# A nanobody on a Streptomyces DUF7768 domain

The surface this nanobody covers is a patchwork of helix, strand and loop, where charged side chains surround a few hydrophobic ones. It belongs to a DUF7768 domain-containing protein from Streptomyces. Every structure and binding change here is computed, not measured.

Target: MIEAKPASPLLVYVACPSRMASRADEFQNVVVEGGHAPLNPFLAFPYPLFEGGPPGRERTLEWCCRLIDICDEVWLFGISAGTLFEVQHLLSRGRRKDLRDFTDVYDDEVETRRFELEQLIAQA

Starting nanobody: QVQLVESGGGSVQAGGSLRLSCAASGSISGFMKMGWYRQAPGKQRELVAAILSSGYISYADFVKGRFTISRDNAKNTVYLQMNSLKPEDTAVYYCKAIRINEDNPHLLDQYWGQGTQVTVSS

Structure prediction before any mutation:
């Protein structure tokens, strides 16, 4: 039998709504199990010090988008105003191929929010 | 291809219980998510409960501890135990399963059952 080739390692941004932040460790483990390195924004920018602290939400999102620019792929685990902003950023760079959408698996609110994501993707 | 067959639906008085079953035609070990959805007349289909391959379980807010999802990998079956049923639980209940597409890992294969009617009379 021919040896299986190892997967190419990627740096993967974990796109996760703040309402699902308690599960961010679970999502970064999904990336690790895929053979890749996760970039977990909640570890990079702890909520009390950034989004919930003096920098605030907008500055924190700007830094998150800079992290996205250096990652190979963005894996989307839930839909929120924040993650839609991050997806819009990725799409504005012409990087639709770098988006992996896992929201149907992990986001319990996906049914009420899917149309927002579909509109963004369709316009890319 | 995977076929999902729901059973266990029916009519019950308010306060009663039902147990729904969703039998898969093949192994469920490769699915990332299996779950139950429902659709009442004139309403959109909504999530009721889901169980992930990791064992993570989620419930819709309206469940409020009344329903329990479980799975039996040996029988390739997912269950929904529904207790303390209310008339507003009346709906068609659908089983859903999700796995990564074999040819394109950026896509998900989603499978639905045909549905089973649950009717709760006051």
């Amino acid at each position: 039998m021919i040896e299986a080739k190892p997967a190419s390692p990627l740096l993967v941004y974990v796109a996760c709504p703040s309402r699902m932040a308690s599960r961010a460790d679970e999502f970064q483990n999904v990336v690790v199990e895929g053979g890749h390195a996760p970039l977990n924004p909640f570890l990079a920018f702890p909520y009390p010090l950034f989004e919930g602290g003096p920098p605030g939400r907008e500055r924190t999102l700007e830094w998150c988008c800079r992290l996205i620019d250096i990652c190979d792929e963005v894996w989307l685990f839930g839909i929120s105003a924040g993650t839609l902003f991050e997806v819009q950023h990725l799409l504005s760079r012409g990087r639709r191929k770098d988006l992996r959408d896992f929201t149907d698996v992990y986001d319990d609110e996906v049914e009420t929010r899917r149309f927002e994501l579909e509109q963004l993707i369709a316009q890319a | 291809q995977v076929q999902l067959v729901e059973s266990g639906g029916g009519s019950v008085q308010a306060g009663g219980s039902l147990r729904l079953s969703c039998a898969a035609s093949g192994s469920i070990s490769g699915f990332m998510k299996m779950g139950w959805y429902r659709q009442a007349p004139g309403k959109q289909r909504e999530l009721v409960a889901a169980i992930l391959s990791s064992g993570y379980i989620s419930y819709a807010d309206f469940v409020k501890g009344r329903f329990t999802i479980s799975r039996d990998n040996a029988k390739n079956t997912v269950y929904l135990q529904m207790n303390s049923l209310k008339p507003e639980d009346t709906a068609v209940y659908y089983c859903k399963a999700i796995r990564i597409n074999e040819d394109n890992p950026h896509l998900l294969d989603q499978y639905w059952g045909q549905g089973t009617q649950v009717t709760v009379s006051s």

Numbering runs sequentially along each chain, without an antibody scheme. Each round tests swaps in the binder against the incumbent, the best design so far.

## CDR3 and CDR2 at the patch's edges

Q: Is the target predicted to be bound less tightly after Leu108→Ile?

A: Yes, far less tightly. The binder's Leu108, in CDR3, only grazes the target's Asp101, Asp104 and Val105, yet isoleucine leaves no reliable pose. Branching nearer the backbone may disturb the loop.

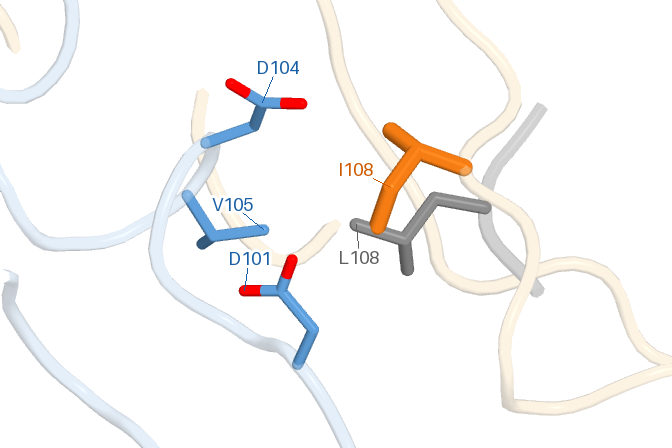
Leu108→Ile beside the target's Asp101, Asp104 and Val105, with the old side chain gray, the new one orange and target residues blue. Throughout, dashed lines are the polar contacts of just the one model drawn; the text goes by what most predictions agree on, which may be fewer bonds.

Q: Does Ser54→Ala + Ile100→Leu give the target a stronger predicted partner?

A: No, a much weaker one, with no dependable pose. The binder's Ser54, in CDR2, brushes the target's Glu26, and its Ile100, in CDR3, brushes the target's Arg100. Such light contacts don't explain the loss.

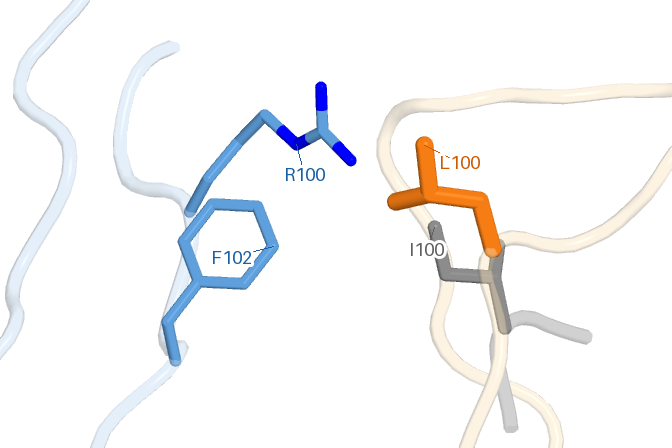
Ile100→Leu near the target's Arg100 and Phe102.

Q: Is Tyr56→Phe + Ile100→Pro computed to bind worse than the incumbent?

A: Yes, worse. Phenylalanine in CDR2 still rests on the target's Arg23, while proline loses the faint touch on the target's Arg100. Either the missing hydroxyl or a stiffer CDR3 could be responsible.

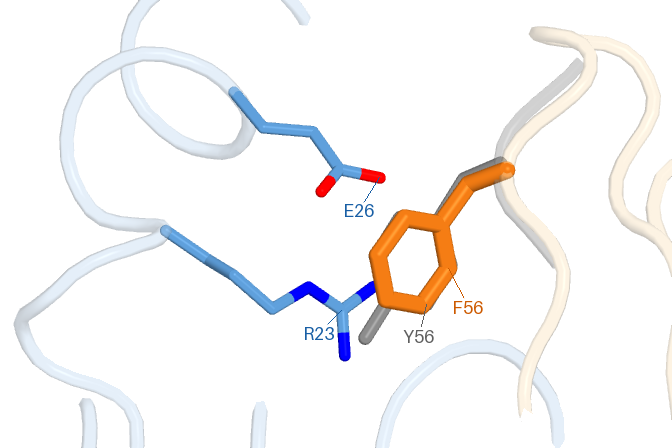
Tyr56→Phe with the target's Arg23 and Glu26.

## CDR3 and the target's strands

Q: Should I prioritize His106→Arg + Leu108→His?

A: Yes, predicted binding rises, and this becomes the incumbent. The binder's His106 simply leaned on the target's Arg100. Arginine keeps that contact despite the like charge, and reaches further to form a salt bridge with the target's Glu73 and a hydrogen bond to its Lys97 backbone.

The new His108 packs against the target's Phe102 and Asp104 and hydrogen-bonds to the latter, which leucine cannot do. Elsewhere, the binder's Lys96 pairs with the target's Glu111, while the binder's Met32 leaves the target's Tyr106. Both swaps look useful, but their shares can't be separated.

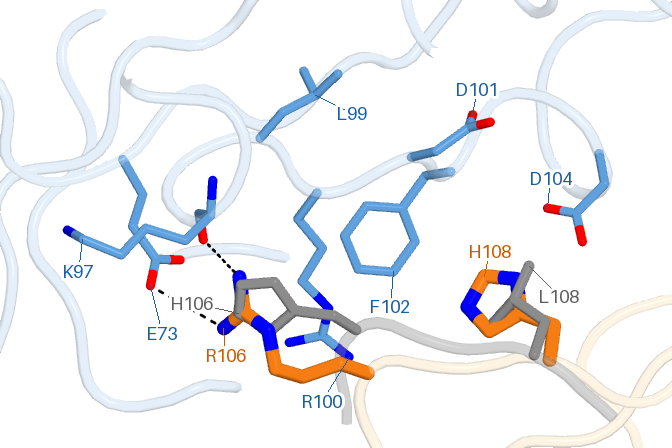
His106→Arg + Leu108→His among the target's Glu73, Lys97, Arg100, Phe102 and Asp104.

Q: Will modelled binding loosen after Leu52→Ile + His108→Phe?

A: Yes, greatly. Isoleucine in CDR2 keeps leucine's contact with the target's Tyr106. Phenylalanine lies against the target's Phe102 and Val105 but forfeits the hydrogen bond to Asp104, and the binder's Met32 slips off that same Phe102. The lost polar contact is a plausible cause, though isoleucine may contribute.

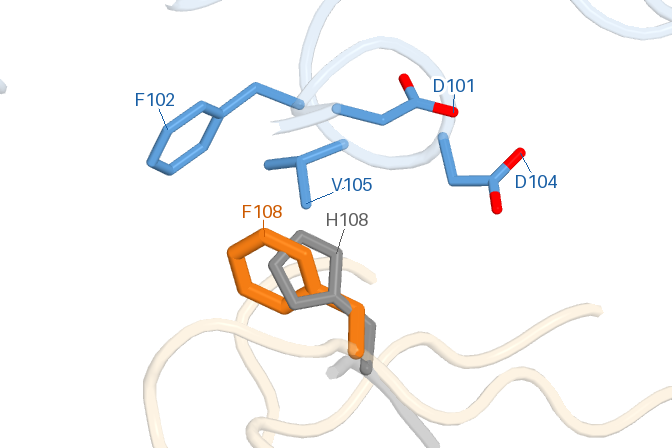
His108→Phe beside the target's Phe102, Asp104 and Val105.

Q: Could Asp103→Ile make a stronger partner?

A: No, an equivalent one is predicted, so the incumbent stays. Neither side chain at this CDR3 position touches the target consistently, which probably explains why losing a charge matters so little.

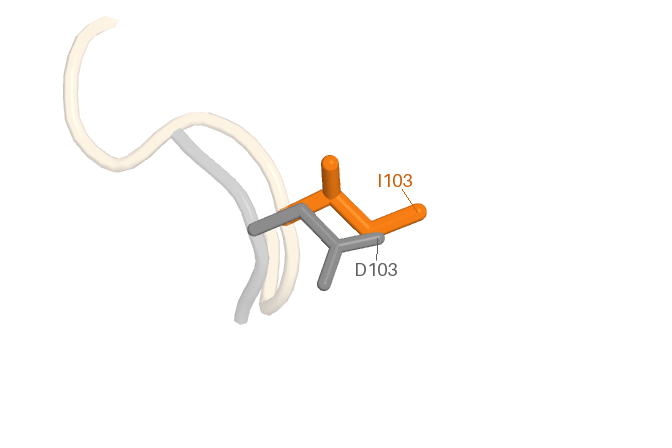
Asp103→Ile, with no target residue close enough to draw.

## Around the target's Val105 and Tyr106

Q: Is Lys33→Thr + Leu52→Val expected to bind worse?

A: Yes, far worse, without a credible pose. The binder's Lys33, in CDR1, lies on the target's Val105 and hydrogen-bonds to the backbone there and at Asp104. Threonine is probably too short to do that, though the binder's Leu52, against the target's Tyr106, shrinks at the same time.

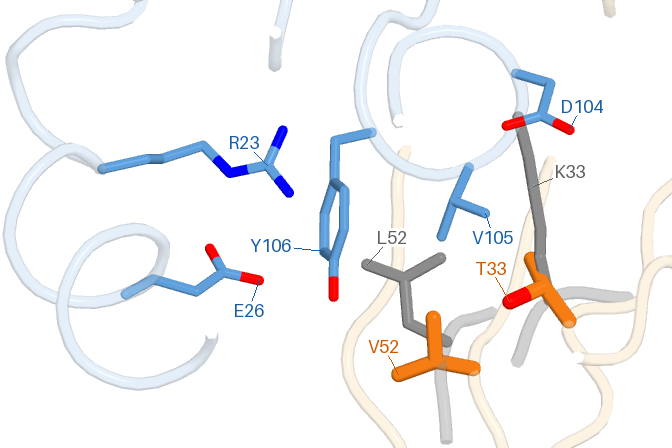
Lys33→Thr + Leu52→Val laid onto the earlier pose, near the target's Asp104, Val105 and Tyr106.

Q: Does Leu52→Arg + Tyr56→Phe deserve priority?

A: No, predicted binding falls steeply, and no firm placement emerges. A long, charged side chain may be a poor substitute for leucine against the target's Tyr106 ring. The binder's ring on the target's Arg23 also loses its hydroxyl, so the cause is uncertain.

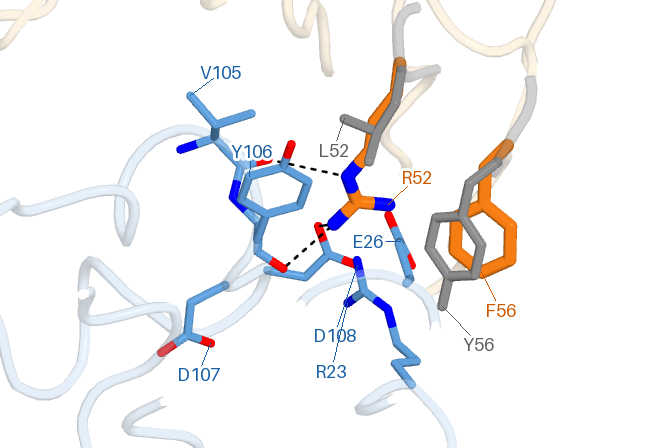
Leu52→Arg + Tyr56→Phe near the target's Arg23, Glu26 and Tyr106.

Q: Does the computed grip weaken after Ile98→Leu?

A: Yes, drastically, and the pose becomes unreliable. The binder's Ile98, in CDR3, sits against the target's Asp104 and Val105. Leucine is the same size and similarly greasy, so shape seems to matter here.

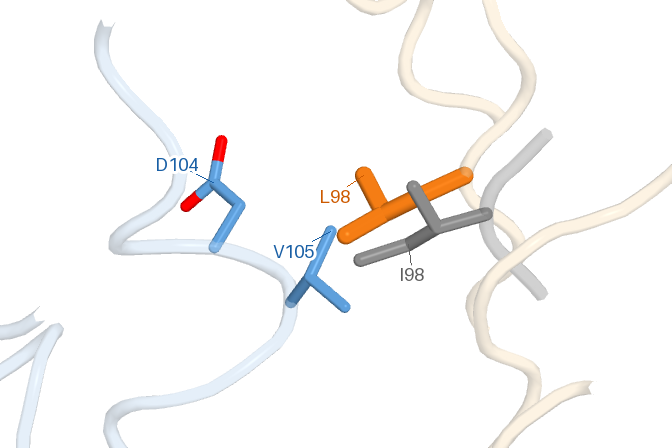
Ile98→Leu against the target's Asp104 and Val105.

Q: Would Tyr56→Thr + Pro105→Lys offer the target a stronger partner?

A: No, a far weaker one in the prediction, with no settled pose. Threonine removes the ring that rested on the target's Arg23. The binder's Pro105 hydrogen-bonds through its backbone to the target's Arg100, and lysine may loosen that stretch of CDR3 or repel the arginine.

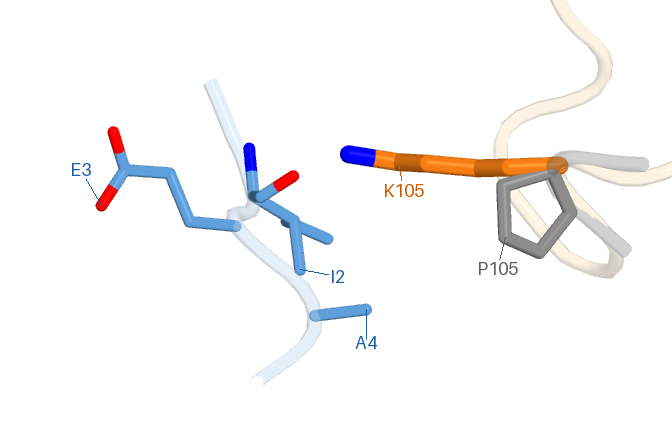
Pro105→Lys laid onto the earlier pose, near the target's Ile2, Glu3 and Ala4.

Q: Is Lys33→Arg a worse predicted binder than the incumbent?

A: Yes, much worse, and it cannot be placed with confidence. The charge is preserved, but in this design arginine's broader tip may not reproduce lysine's bonds to the target's Asp104 and Val105 backbone.

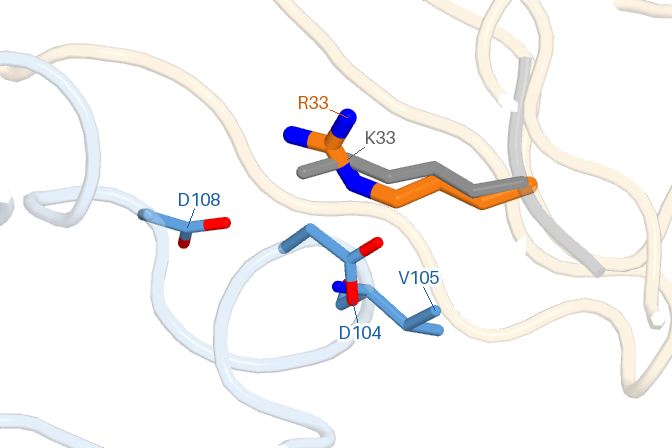
Lys33→Arg laid onto the earlier pose, by the target's Asp104, Val105 and Asp108.

Q: Should Lys33→Arg + Ile98→Val be among the first binders I make?

A: No, expected binding drops sharply, again with no trustworthy pose. Both binder positions touch the target's Asp104 and Val105. Trimming isoleucine to valine does not rescue the arginine, and valine's own effect stays hidden.

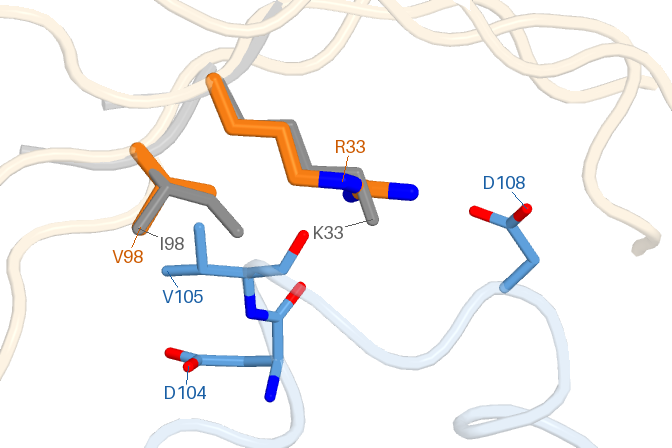
Lys33→Arg + Ile98→Val laid onto the earlier pose, by the target's Asp104, Val105 and Asp108.

## The target's Asp108 and the wider patch

Q: Is the target held less tightly in the model after Leu52→Arg + Ser58→Gly?

A: Yes, far less, and the docking is uncertain. Arginine again replaces the leucine on the target's Tyr106, while glycine removes the framework-adjacent CDR2 hydroxyl that bonded to the target's Asp108. Either could hurt.

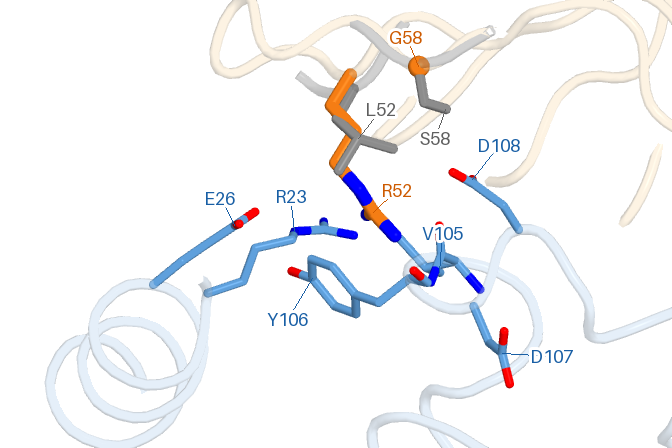
Leu52→Arg + Ser58→Gly laid onto the earlier pose, near the target's Tyr106 and Asp108.

Q: Does Lys33→Arg + Gln110→His yield a stronger predicted partner?

A: Yes, a stronger one, and it takes over as incumbent. Arginine keeps the packing and backbone bond at the target's Val105, drops the bond to Asp104, and gains a salt bridge with Asp108. In CDR3, Gln110 had been skimming the target's Asp104 and Arg114, whereas histidine packs against Asp104 and hydrogen-bonds to it. The binder's Lys96 loses its bridge to the target's Glu111.

Arginine alone fared badly, so histidine makes the difference in that background. Perhaps it secures the target's Asp104 as arginine lets go.

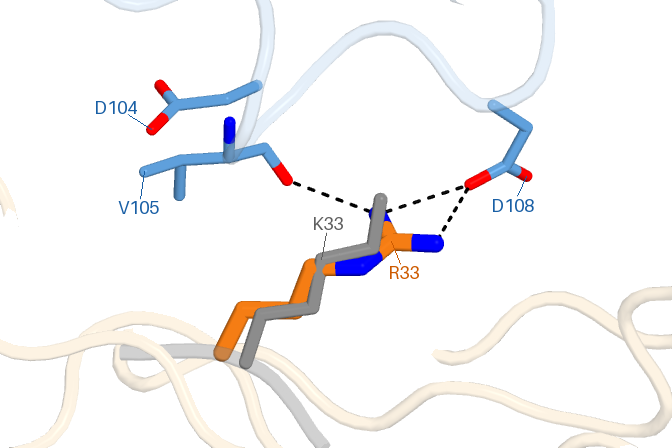
Lys33→Arg with the target's Asp104, Val105 and Asp108.

Q: Is Ser58→Asp + Pro105→Leu modelled as a worse binder?

A: Yes, worse. Aspartate gives up serine's hydrogen bond and hardly meets the target's Asp108, as like charges would suggest, although the binder's Tyr37 picks up a bond there. Leucine preserves the backbone bond to the target's Arg100. That makes aspartate the likelier cause, without proving it.

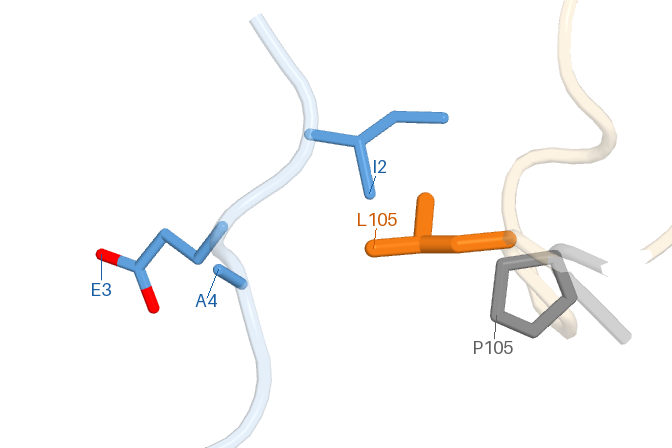
Pro105→Leu near the target's Ile2, Glu3 and Ala4.

Q: Should I prioritize Leu52→Val?

A: Yes, computed binding improves, and this is the new incumbent. Both side chains pack against the target's Tyr106, so the contacts don't explain the gain, though the smaller one may let CDR2 sit more comfortably. Valine's earlier poor showing probably reflects the accompanying Lys33→Thr or the different background.

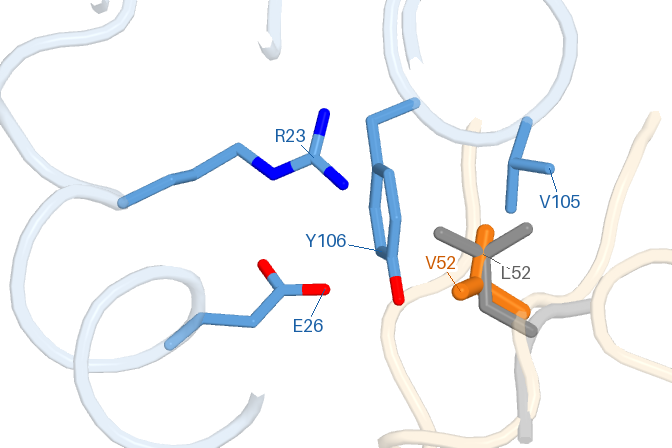
Leu52→Val beside the target's Tyr106, with its Arg23, Glu26 and Val105.

Q: Is the predicted hold looser after Ser54→Thr + Arg106→Lys?

A: No, about equally tight, and the incumbent remains. The binder's Ser54 by now packs against and hydrogen-bonds to the target's Glu26, and threonine does likewise. Lysine retains the target's Lys97 backbone and Arg100, but loses the Glu73 bridge and a backbone bond to Leu99.

The binder's Met32 and Ile98 also lose contact with the target's Phe102 and Val105, respectively. Less repulsion from the target's Arg100, and new packing of the binder's Tyr56 on the target's Glu26, may compensate.

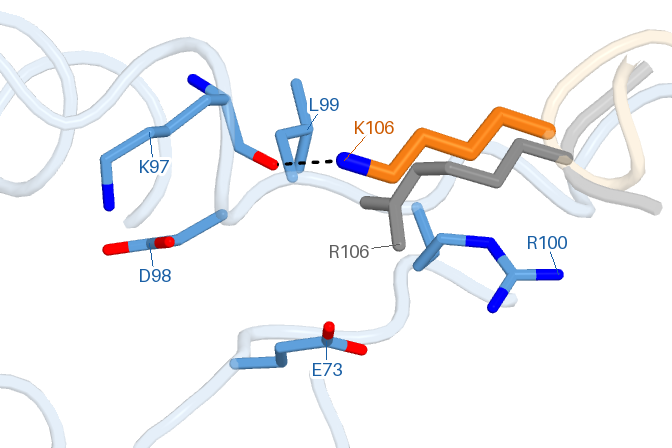
Arg106→Lys among the target's Glu73, Lys97, Leu99 and Arg100.

Q: Does Arg33→Lys + Val52→Leu give the target a stronger partner?

A: No, a weaker one is predicted. Lysine regains the backbone bond to the target's Asp104 but loses the Asp108 bridge. Leucine still meets the target's Tyr106, while the binder's Ser54 parts from the target's Glu26. The drop agrees with valine's earlier gain, so arginine's own worth remains unclear.

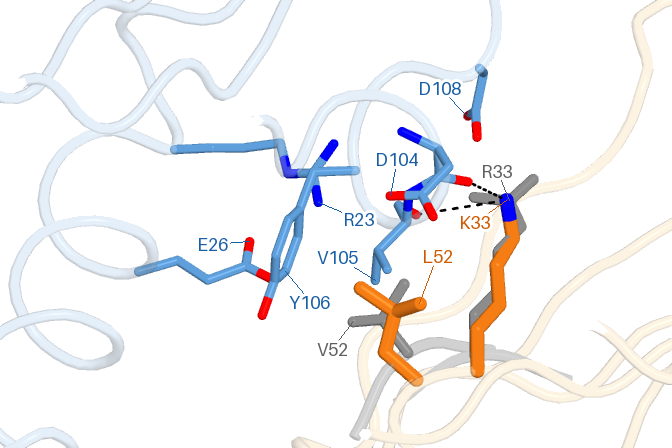
Arg33→Lys + Val52→Leu near the target's Glu26, Asp104, Val105, Tyr106 and Asp108.

## What this surface wants

The best design carries Lys33→Arg + Leu52→Val + His106→Arg + Leu108→His + Gln110→His. It is predicted to bind far better than the starting nanobody, with a confidently modelled interface.

Final nanobody: QVQLVESGGGSVQAGGSLRLSCAASGSISGFMRMGWYRQAPGKQRELVAAIVSSGYISYADFVKGRFTISRDNAKNTVYLQMNSLKPEDTAVYYCKAIRINEDNPRLHDHYWGQGTQVTVSS

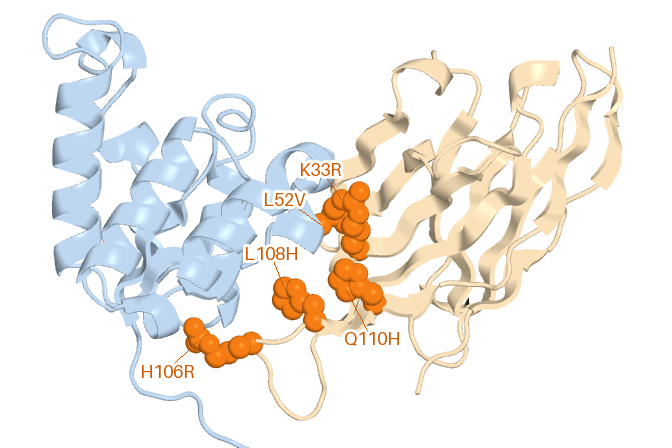
The final complex, with the target pale blue, the binder pale orange and side chains that differ from the start as orange spheres.

The predictions favor hydrophobic cover for the target's Phe102, Val105 and Tyr106, supplied by the binder's Met32, Ile98 and compact Val52. For the target's Asp104, they favor side chains that both pack and hydrogen-bond, as the binder's His108 and His110 do. The target's Asp108 suits the binder's Ser58 and Arg33, though that arginine fares well only alongside His110.

At the edges, the favored binder keeps Tyr56 on the target's Arg23, a small hydroxyl at position 54 for the target's Glu26, and a long, positive side chain at position 106 reaching the target's Lys97 backbone. Binder position 103 appears tolerant.

The predictions argue against leucine at binder position 98 and, in the starting design, isoleucine at 108. With less certainty, because these came in pairs, they also disfavor threonine at 33, arginine at 52, glycine or aspartate at 58, phenylalanine at 108 and replacing Tyr56.